Mutations in a minibinder designed against a VOC domain-containing protein

Target sequence: MHVPEGFGVVTPYIFADGAEKYVRFLEAAFDAREIGRSMAPNGRIANCQLQFSVTTIMISEASEQFPATRAAHYLYVADADAAMAKAVQAGAEKIMDVGDMPYGDRQGGVRDPAGNIWWVSQRLTDEPYF

Starting binder sequence: MQLIYQVSSEDGKALHIYEEDGFFLLQQMRYNPESGEYEPVNEVIFQLPYQSEKVLERKLRRHARTQTKKTGFKVELKKFER

The two are predicted to dock like this:
């Protein structure tokens, strides 16, 4: 089995209305880095790959056949307070205040301009959740 | 939604834990001294990853101890009868 370096066996694939703007938002909000892209003949993003630290996700312009994704993501970060502030500065709406949670995470939450949720979480322990 | 636990801190912060349809839910709260009531800090009610009340209670008791040590405020767990 071949999985490209930096991808998971399950790799998120997000469809976005205005994918170019959404890619710029993710870079500003979460320090994602674009590593490559392909363009459709109509000048829209056919596939854009963004690296979040050691993992990668894919983004394409939404269409009638593949409408904009509505999803939630659990994003692990080194510093939940700083990451939340950065996401809000980039245009995300805070929906959950950063706080220490009983499952061992310091976590907040935002809704991004595309309507997707990001739980921004700093894992405080190396213990399993269960 | 039925309130089953509260984890409260001397500084007025609290977590309310609810049960609904077999799920455990968490809400961030703050004490309002003018009303004498706890009020939600935001609109989110977060689903906890536990389905056993025994496990949940153990995690909440540990959380209260850890938060007391971390913050220096007394953090207490209160259980409500169903």
């Amino acid at each position: 089995m071949h999985v490209p370096e930096g991808f998971g066996v399950v790799t998120p694939y997000i469809f976005a209305d205005g994918a170019e703007k959404y890619v710029r938002f993710l870079e500003a909000a979460f320090d994602a880095r674009e590593i490559g892209r392909s363009m459709a003949p109509n000048g829209r993003i056919a596939n854009c790959q963004l690296q979040f630290s050691v993992t990668t996700i894919m983004i394409s312009e939404a269409s009638e056949q593949f409408p904009a994704t509505r999803a939630a993501h659990y994003l692990y970060v080194a510093d939940a307070d700083a990451a939340m502030a950065k996401a809000v500065q980039a245009g995300a709406e805070k929906i959950m205040d950063v706080g220490d949670m009983p499952y061992g995470d310091r976590q907040g939450g935002v809704r991004d301009p595309a309507g997707n949720i990001w739980w921004v979480s700093q894992r405080l322990t190396d213990e399993p959740y269960f | 939604m039925q309130l089953i636990y509260q984890v409260s801190s001397e500084d007025g912060k609290a977590l309310h834990i609810y049960e609904e349809d077999g799920f455990f839910l968490l809400q961030q709260m703050r004490y309002n001294p003018e009303s004498g009531e706890y009020e939600p800090v935001n609109e989110v009610i977060f689903q906890l990853p536990y389905q056993s009340e025994k496990v949940l209670e153990r995690k909440l008791r540990r959380h209260a101890r850890t938060q007391t040590k971390k913050t220096g405020f007394k953090v207490e767990l209160k259980k409500f009868e169903r």

The site on the target runs from Ile95 to Tyr103 and takes in nearby Gln107, Trp119, Glu127 and Phe130, mixing nonpolar side chains with exposed acids. The 82-residue binder meets it with strand 3, the following loop and helix 1. All structures here are predicted, and every binding outcome is computed from those models rather than measured. Mutations always refer to the binder.

Round 1 combines Y50F and H63F. Loop residue Tyr50 grazes the target's Pro102, Tyr103 and Tyr129, while His63 in helix 1 rests against Asp100, Met101 and Pro102. The pair is predicted to boost binding greatly, and this design becomes the current lead. Phe50 settles onto Pro102 and Tyr103, and Phe63 keeps the histidine's partners. Less polar rings probably suit this largely nonpolar patch, although their separate contributions are unknown.

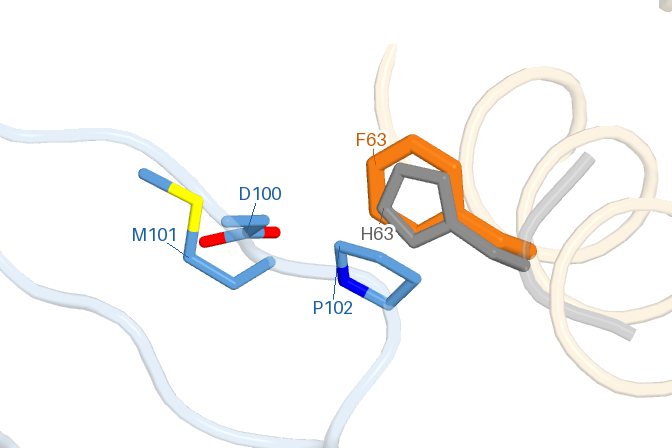
H63F beside target Asp100, Met101 and Pro102, with the old side chain in gray, the new one in orange and target residues in blue. Dashes in these pictures mark polar contacts in a single prediction; only those that persist from model to model count as bonds in the text.

Round 2 tests L60V in helix 1, where the leucine lies against the target's Pro102. The variant is a much poorer predicted binder. Val60 makes no stable target contact, and the binder's Phe50 also loses Pro102. Leucine's extra length appears necessary to complete the packing around this proline.

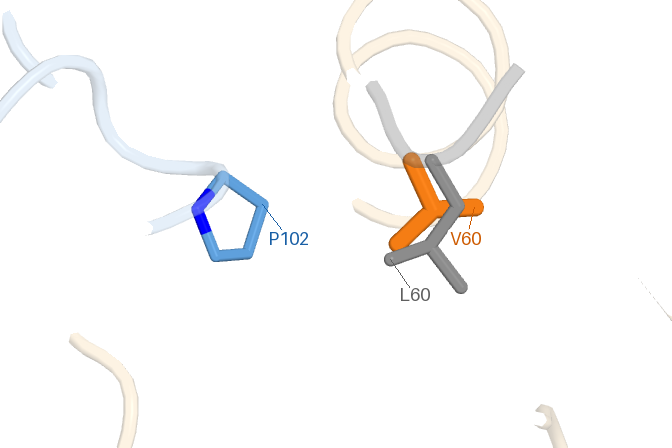
L60V beside target Pro102.

Round 3 makes the loop mutations N42S and F50Y, replacing residues that contact the target's Ile95 and its Pro102 and Tyr103, respectively. Predicted binding weakens sharply. Ser42 only brushes Ile95, and Tyr50 returns to its glancing contacts. The restored hydroxyl may hinder close packing, but the shorter side chain at 42 could also be responsible.

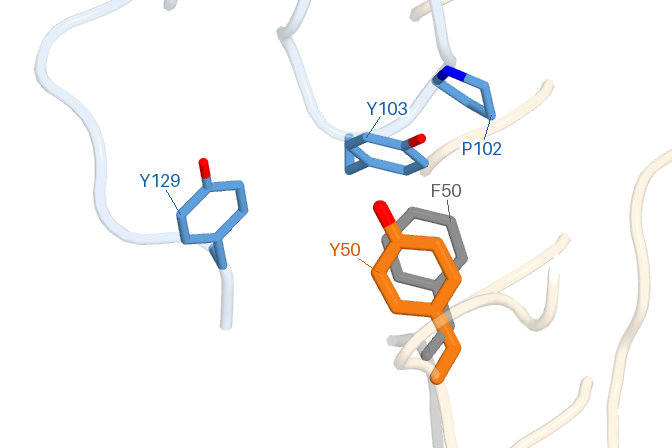
F50Y with target Pro102, Tyr103 and Tyr129.

In round 4, V44L enlarges a loop residue that sits against the target's Ile95, Met96 and Trp119. Predicted binding is essentially unchanged, and the current lead stays. Leu44 keeps Met96 and Trp119 but gives up Ile95, suggesting that a slightly larger aliphatic group fits without adding anything.

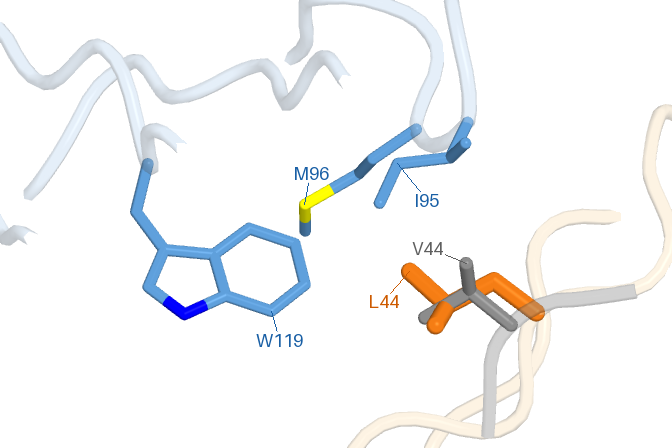
V44L with target Ile95, Met96 and Trp119.

Round 5 pairs I45L in the loop with K54E in helix 1. Neither original residue has a steady contact with the target. The result is a better predicted binder, and both mutations enter the current lead. The new residues also stay off the target, while the binder's Gln28 regains a contact with Met101 lost in round 1. An indirect effect on the binder's conformation is possible, but the contacts offer no clear explanation.

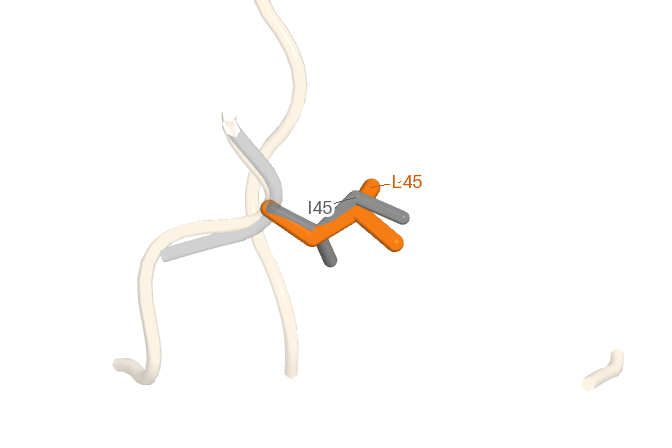
I45L, with no target residue near enough to be drawn.

Round 6 introduces L26F and F46T. Leu26 in strand 3 touches the target's Met101 and Pro102, and loop residue Phe46 spans Met96, Tyr103, Gln107 and Trp119. Together the mutations are predicted to diminish binding. Phe26 trades Pro102 for Met96, Thr46 loses steady contact altogether, and the binder's Val44 slips off Ile95 and Met96. Removing the ring at 46 is a plausible cause, though L26F may contribute.

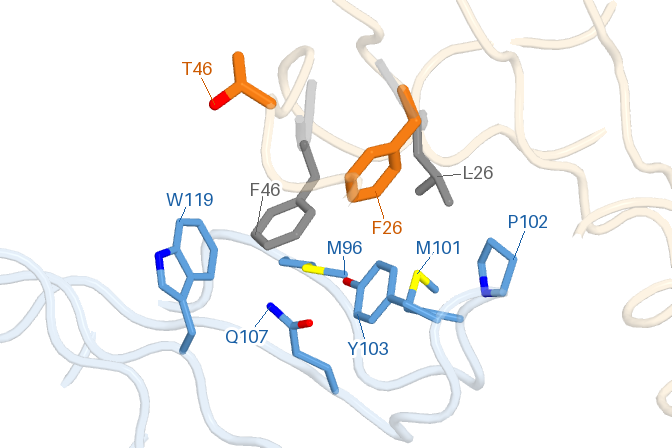
L26F and F46T with target Met96, Met101, Pro102, Tyr103, Gln107 and Trp119.

In round 7, K70T replaces a helix 1 lysine that forms a salt bridge with the target's Asp100. This mutation is predicted to weaken binding. Short, neutral Thr70 has no lasting target contact. A salt bridge between the binder's Arg62 and the target's Glu127 reappears, but does not seem to make up for the lost charge pair.

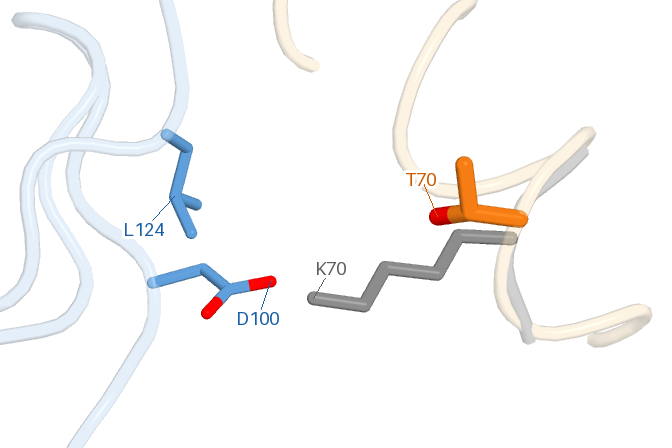
K70T with target Asp100 and Leu124.

Round 8 combines Q28S and F63A. Gln28 in strand 3 hydrogen bonds to the backbone of the target's Asp97 and touches Met101, while Phe63 covers Asp100 through Pro102. The design is a far poorer predicted binder. It cannot be placed on the target reliably, so new contacts cannot be assigned. Shortening both side chains probably removes too much polar anchoring and buried surface at once.

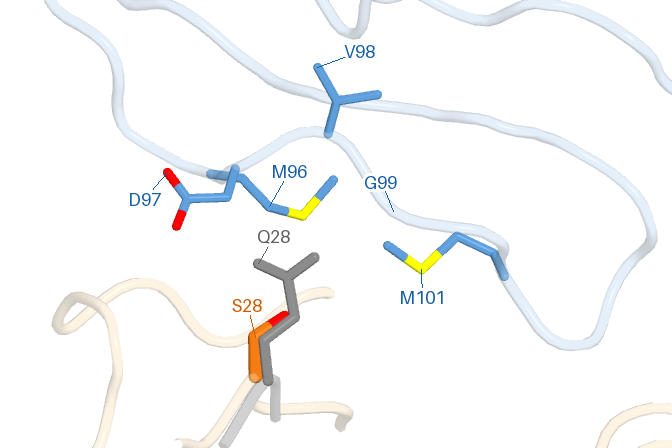
Q28S with target Met96, Asp97, Val98, Gly99 and Met101.

Round 9 tests Q28A with N42K, changing the same glutamine and the asparagine that rests on the target's Ile95. The pair is predicted to weaken binding severely. Again, no dependable bound arrangement emerges. Alanine cannot form the side-chain hydrogen bond to the Asp97 backbone, a loss that may link this result to the previous one, but Gln28 is not changed alone in either.

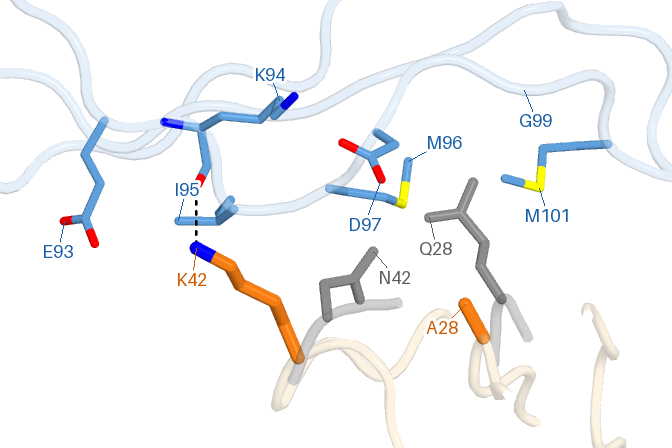
Q28A and N42K with target Glu93 through Asp97, Gly99 and Met101.

In round 10, F46Y adds a hydroxyl to the ring contacting the target's Met96, Tyr103, Gln107 and Trp119, and F63W enlarges the ring over Asp100 through Pro102. Predicted binding diminishes. Tyr46 adds Met101 and a hydrogen bond to Gln107. Trp63 hydrogen bonds to the Asp100 backbone but packs only against Pro102, and the binder's Gln28 loses its packing on Asp97 and Met101. The new hydrogen bonds may not repay the disturbed fit.

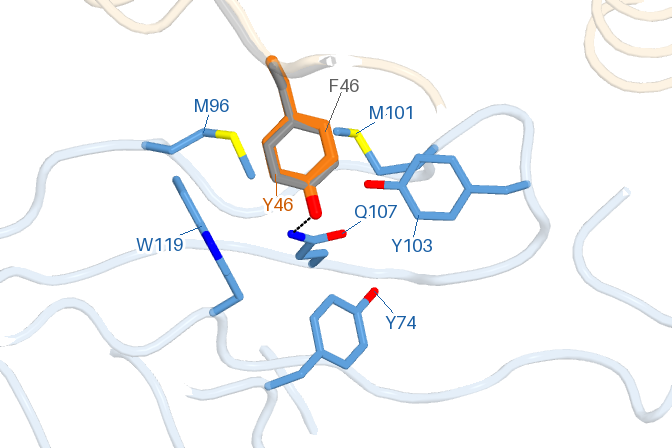
F46Y with target Tyr74, Met96, Met101, Tyr103, Gln107 and Trp119.

Round 11 brings together F50W and Q67H. Phe50 lies on the target's Pro102 and Tyr103, and Gln67 in helix 1 hydrogen bonds to Asp100. This variant is a poorer predicted binder. Trp50 keeps the phenylalanine's partners, reaches Phe130 and hydrogen bonds to the Tyr129 backbone, but the binder's Pro49 loses Tyr103. His67 touches Asp100 without a hydrogen bond. Either loss could outweigh the added contacts.

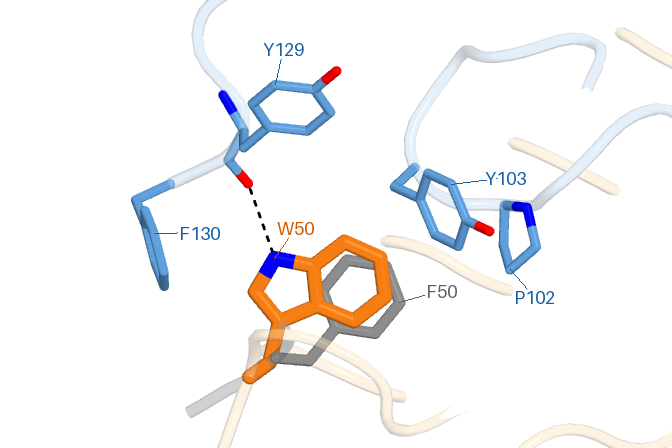
F50W with target Pro102, Tyr103, Tyr129 and Phe130.

Round 12 applies N42Y beside the target's Ile95 and F46M at the ring that reaches Met96, Tyr103, Gln107 and Trp119. The combination is predicted to weaken binding. Tyr42 spreads across Lys94 through Asp97 and hydrogen bonds to Asp97, whereas Met46 loses Gln107. The binder's Gln28, Val41 and Val44 also shed contacts. Methionine may fill the space less well than a flat ring, or the tyrosine may displace its neighbors.

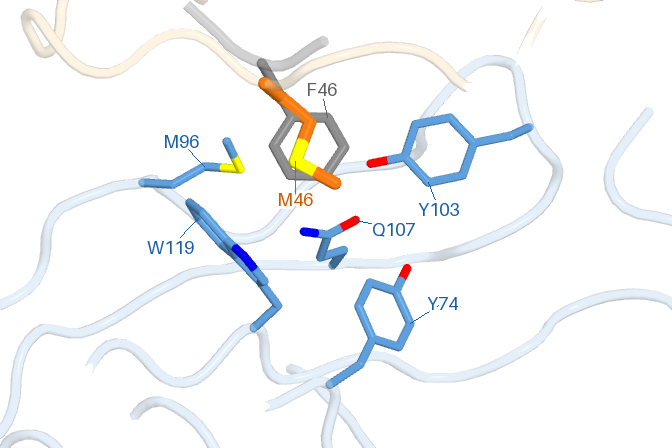
F46M with target Tyr74, Met96, Tyr103, Gln107 and Trp119.

In round 13, Q47P changes a loop residue that has no persistent target contact. The mutation is predicted to strengthen binding and is carried into the current lead. Pro47 also stays clear of the target, but the binder's Val44 gains packing against Trp119 and its Arg62 pairs with Glu127. Because proline restricts the backbone, it may hold the loop in a shape that presents the neighboring Phe46 and Leu48 well.

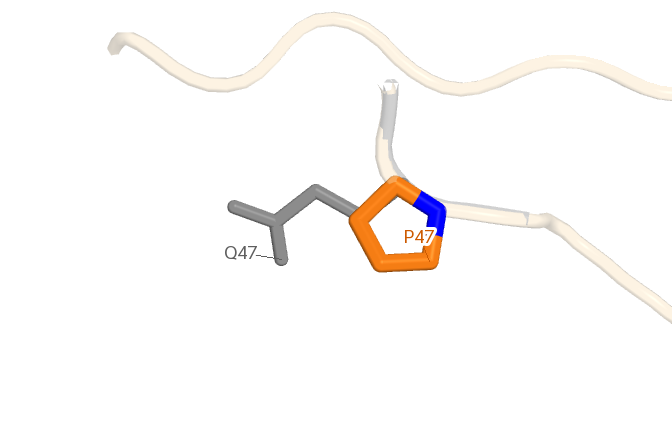
Q47P, with no target residue within drawing distance.

Round 14 tests V41T and V44F in the loop. Val41 skims the target's Asp97, and Val44 nestles against Ile95, Met96 and Trp119. The design is a much poorer predicted binder. Thr41 remains as peripheral as the valine, while Phe44 retains only Trp119. A ring too bulky for this spot is the likelier cause, although the threonine cannot be excluded.

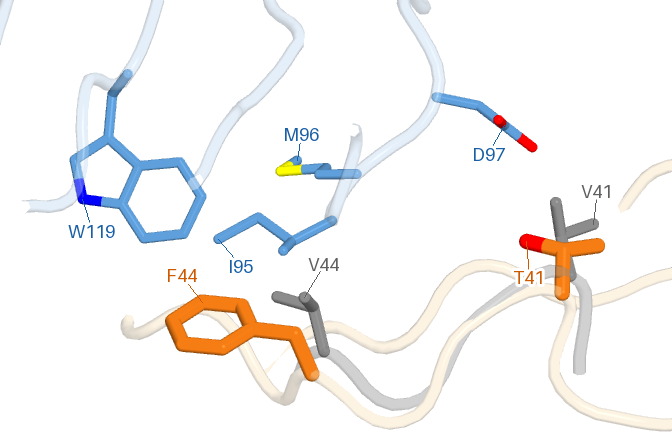
V44F and V41T with target Ile95, Met96, Asp97 and Trp119.

Round 15 introduces L60R at the leucine contacting the target's Pro102. Predicted binding weakens drastically, and the model yields no trustworthy placement of the binder. A long, charged side chain probably fits badly against the nonpolar proline. Taken with L60V, this suggests that both size and hydrophobicity matter here.

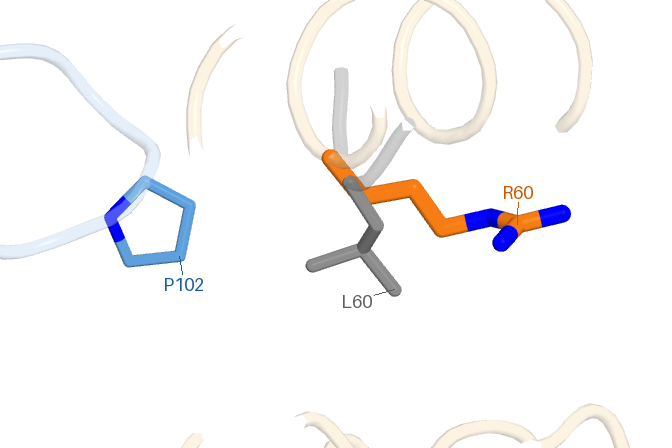
L60R beside target Pro102.

Round 16 pairs N42K with F46M. In the current lead, Asn42 lightly touches the target's Ile95, Met96 and Asp97, and Phe46 contacts Tyr103, Gln107 and Trp119. The mutations are predicted to diminish binding greatly. Lys42 packs against Ile95, and Met46 picks up Met96 but again lacks Gln107. Elsewhere, the binder's Val44 loses Met96 and its Phe50 loses Pro102. Packing seems to loosen along the loop, and either mutation could be the source.

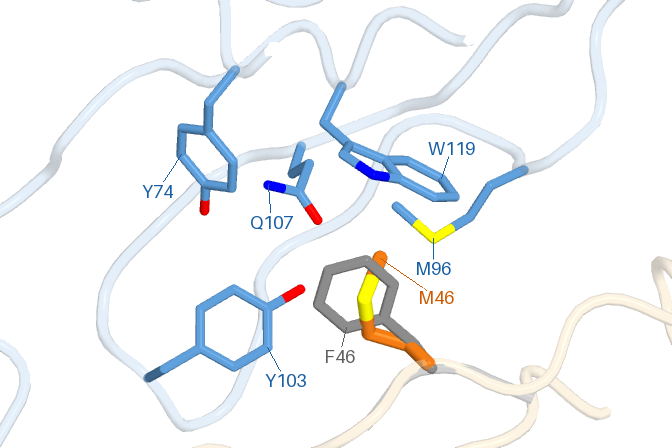
F46M among target Tyr74, Met96, Tyr103, Gln107 and Trp119.

In round 17, V41E alters the valine at the edge of the target's Asp97, and F63V replaces the ring over Asp100 through Pro102. The result is a far poorer predicted binder. Glu41 brings a negative charge close to Asp97, and Val63 reaches only Pro102. Charge repulsion and reduced packing are both plausible causes.

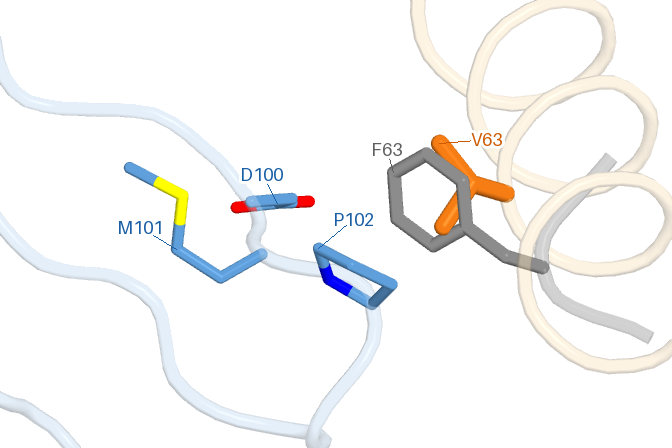
F63V with target Asp100, Met101 and Pro102.

Round 18 makes the single mutation V44W at the contact with the target's Ile95, Met96 and Trp119. It is predicted to weaken binding substantially. Trp44 touches Ile95 and Ile117 but leaves Met96 and Trp119. Since leucine is tolerated and the phenylalanine variant also fares badly, the space seems to accept aliphatic side chains but not large rings.

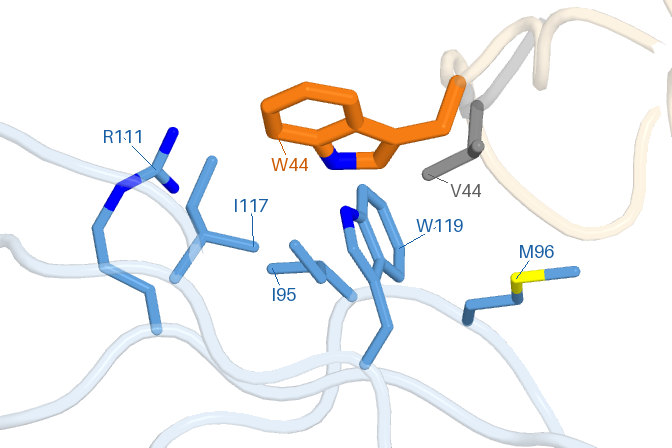
V44W with target Ile95, Met96, Arg111, Ile117 and Trp119.

Round 19 tests L48E, where the loop leucine lies against the target's Tyr103. Predicted binding diminishes sharply. Glu48 still contacts Tyr103, and the binder's Lys59 gains a hydrogen bond to the Tyr129 backbone. The likely cost is placing a carboxylate, which prefers water, against an aromatic surface.

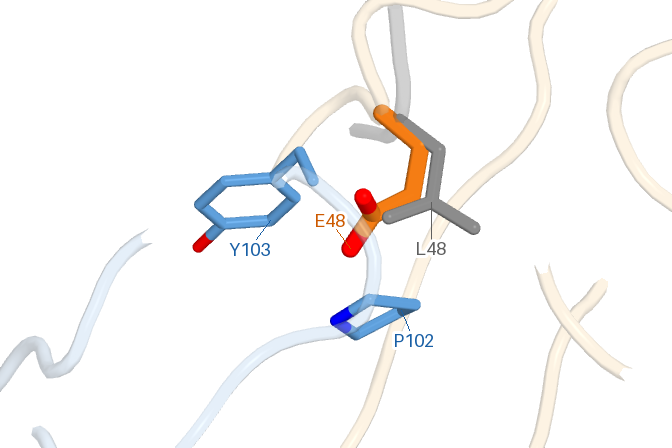
L48E with target Pro102 and Tyr103.

The best design overall comes from round 13 and carries I45L, Q47P, Y50F, K54E and H63F. It is a far better predicted binder than the start, and its interface is modelled with confidence.

Final binder sequence: MQLIYQVSSEDGKALHIYEEDGFFLLQQMRYNPESGEYEPVNEVLFPLPFQSEEVLERKLRRFARTQTKKTGFKVELKKFER

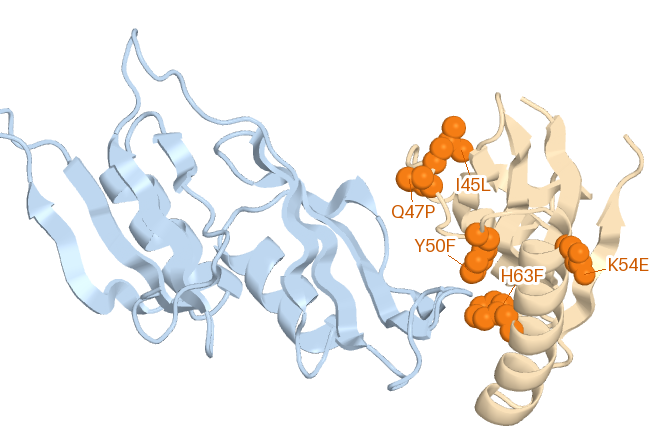
The final complex, with the target in pale blue, the binder in pale orange and side chains that differ from the start as orange spheres.

The predictions favor close nonpolar packing over the target's Met101, Pro102 and Tyr103, supplied by the binder's Leu26, Leu48, Phe50, Leu60 and Phe63. Beside Trp119, they favor valine or leucine at binder position 44 and phenylalanine at 46. Around this core, the preferred polar contacts are Lys70 with the target's Asp100 and, less certainly, Gln28 with the Asp97 backbone and Gln67 near Asp100. Away from direct contact, they favor proline at 47 and the combination of Leu45 and Glu54.

The predictions disfavor arginine or valine at 60, glutamate at 48, tryptophan at 44 and loss of the lysine at 70. With evidence only from paired mutations, they also argue against shortening 28 or 63, removing the ring at 46 and placing an acid near the target's Asp97. Larger or more polar rings add hydrogen bonds in several variants without improving predicted binding, so a snug fit appears to matter more than extra contacts.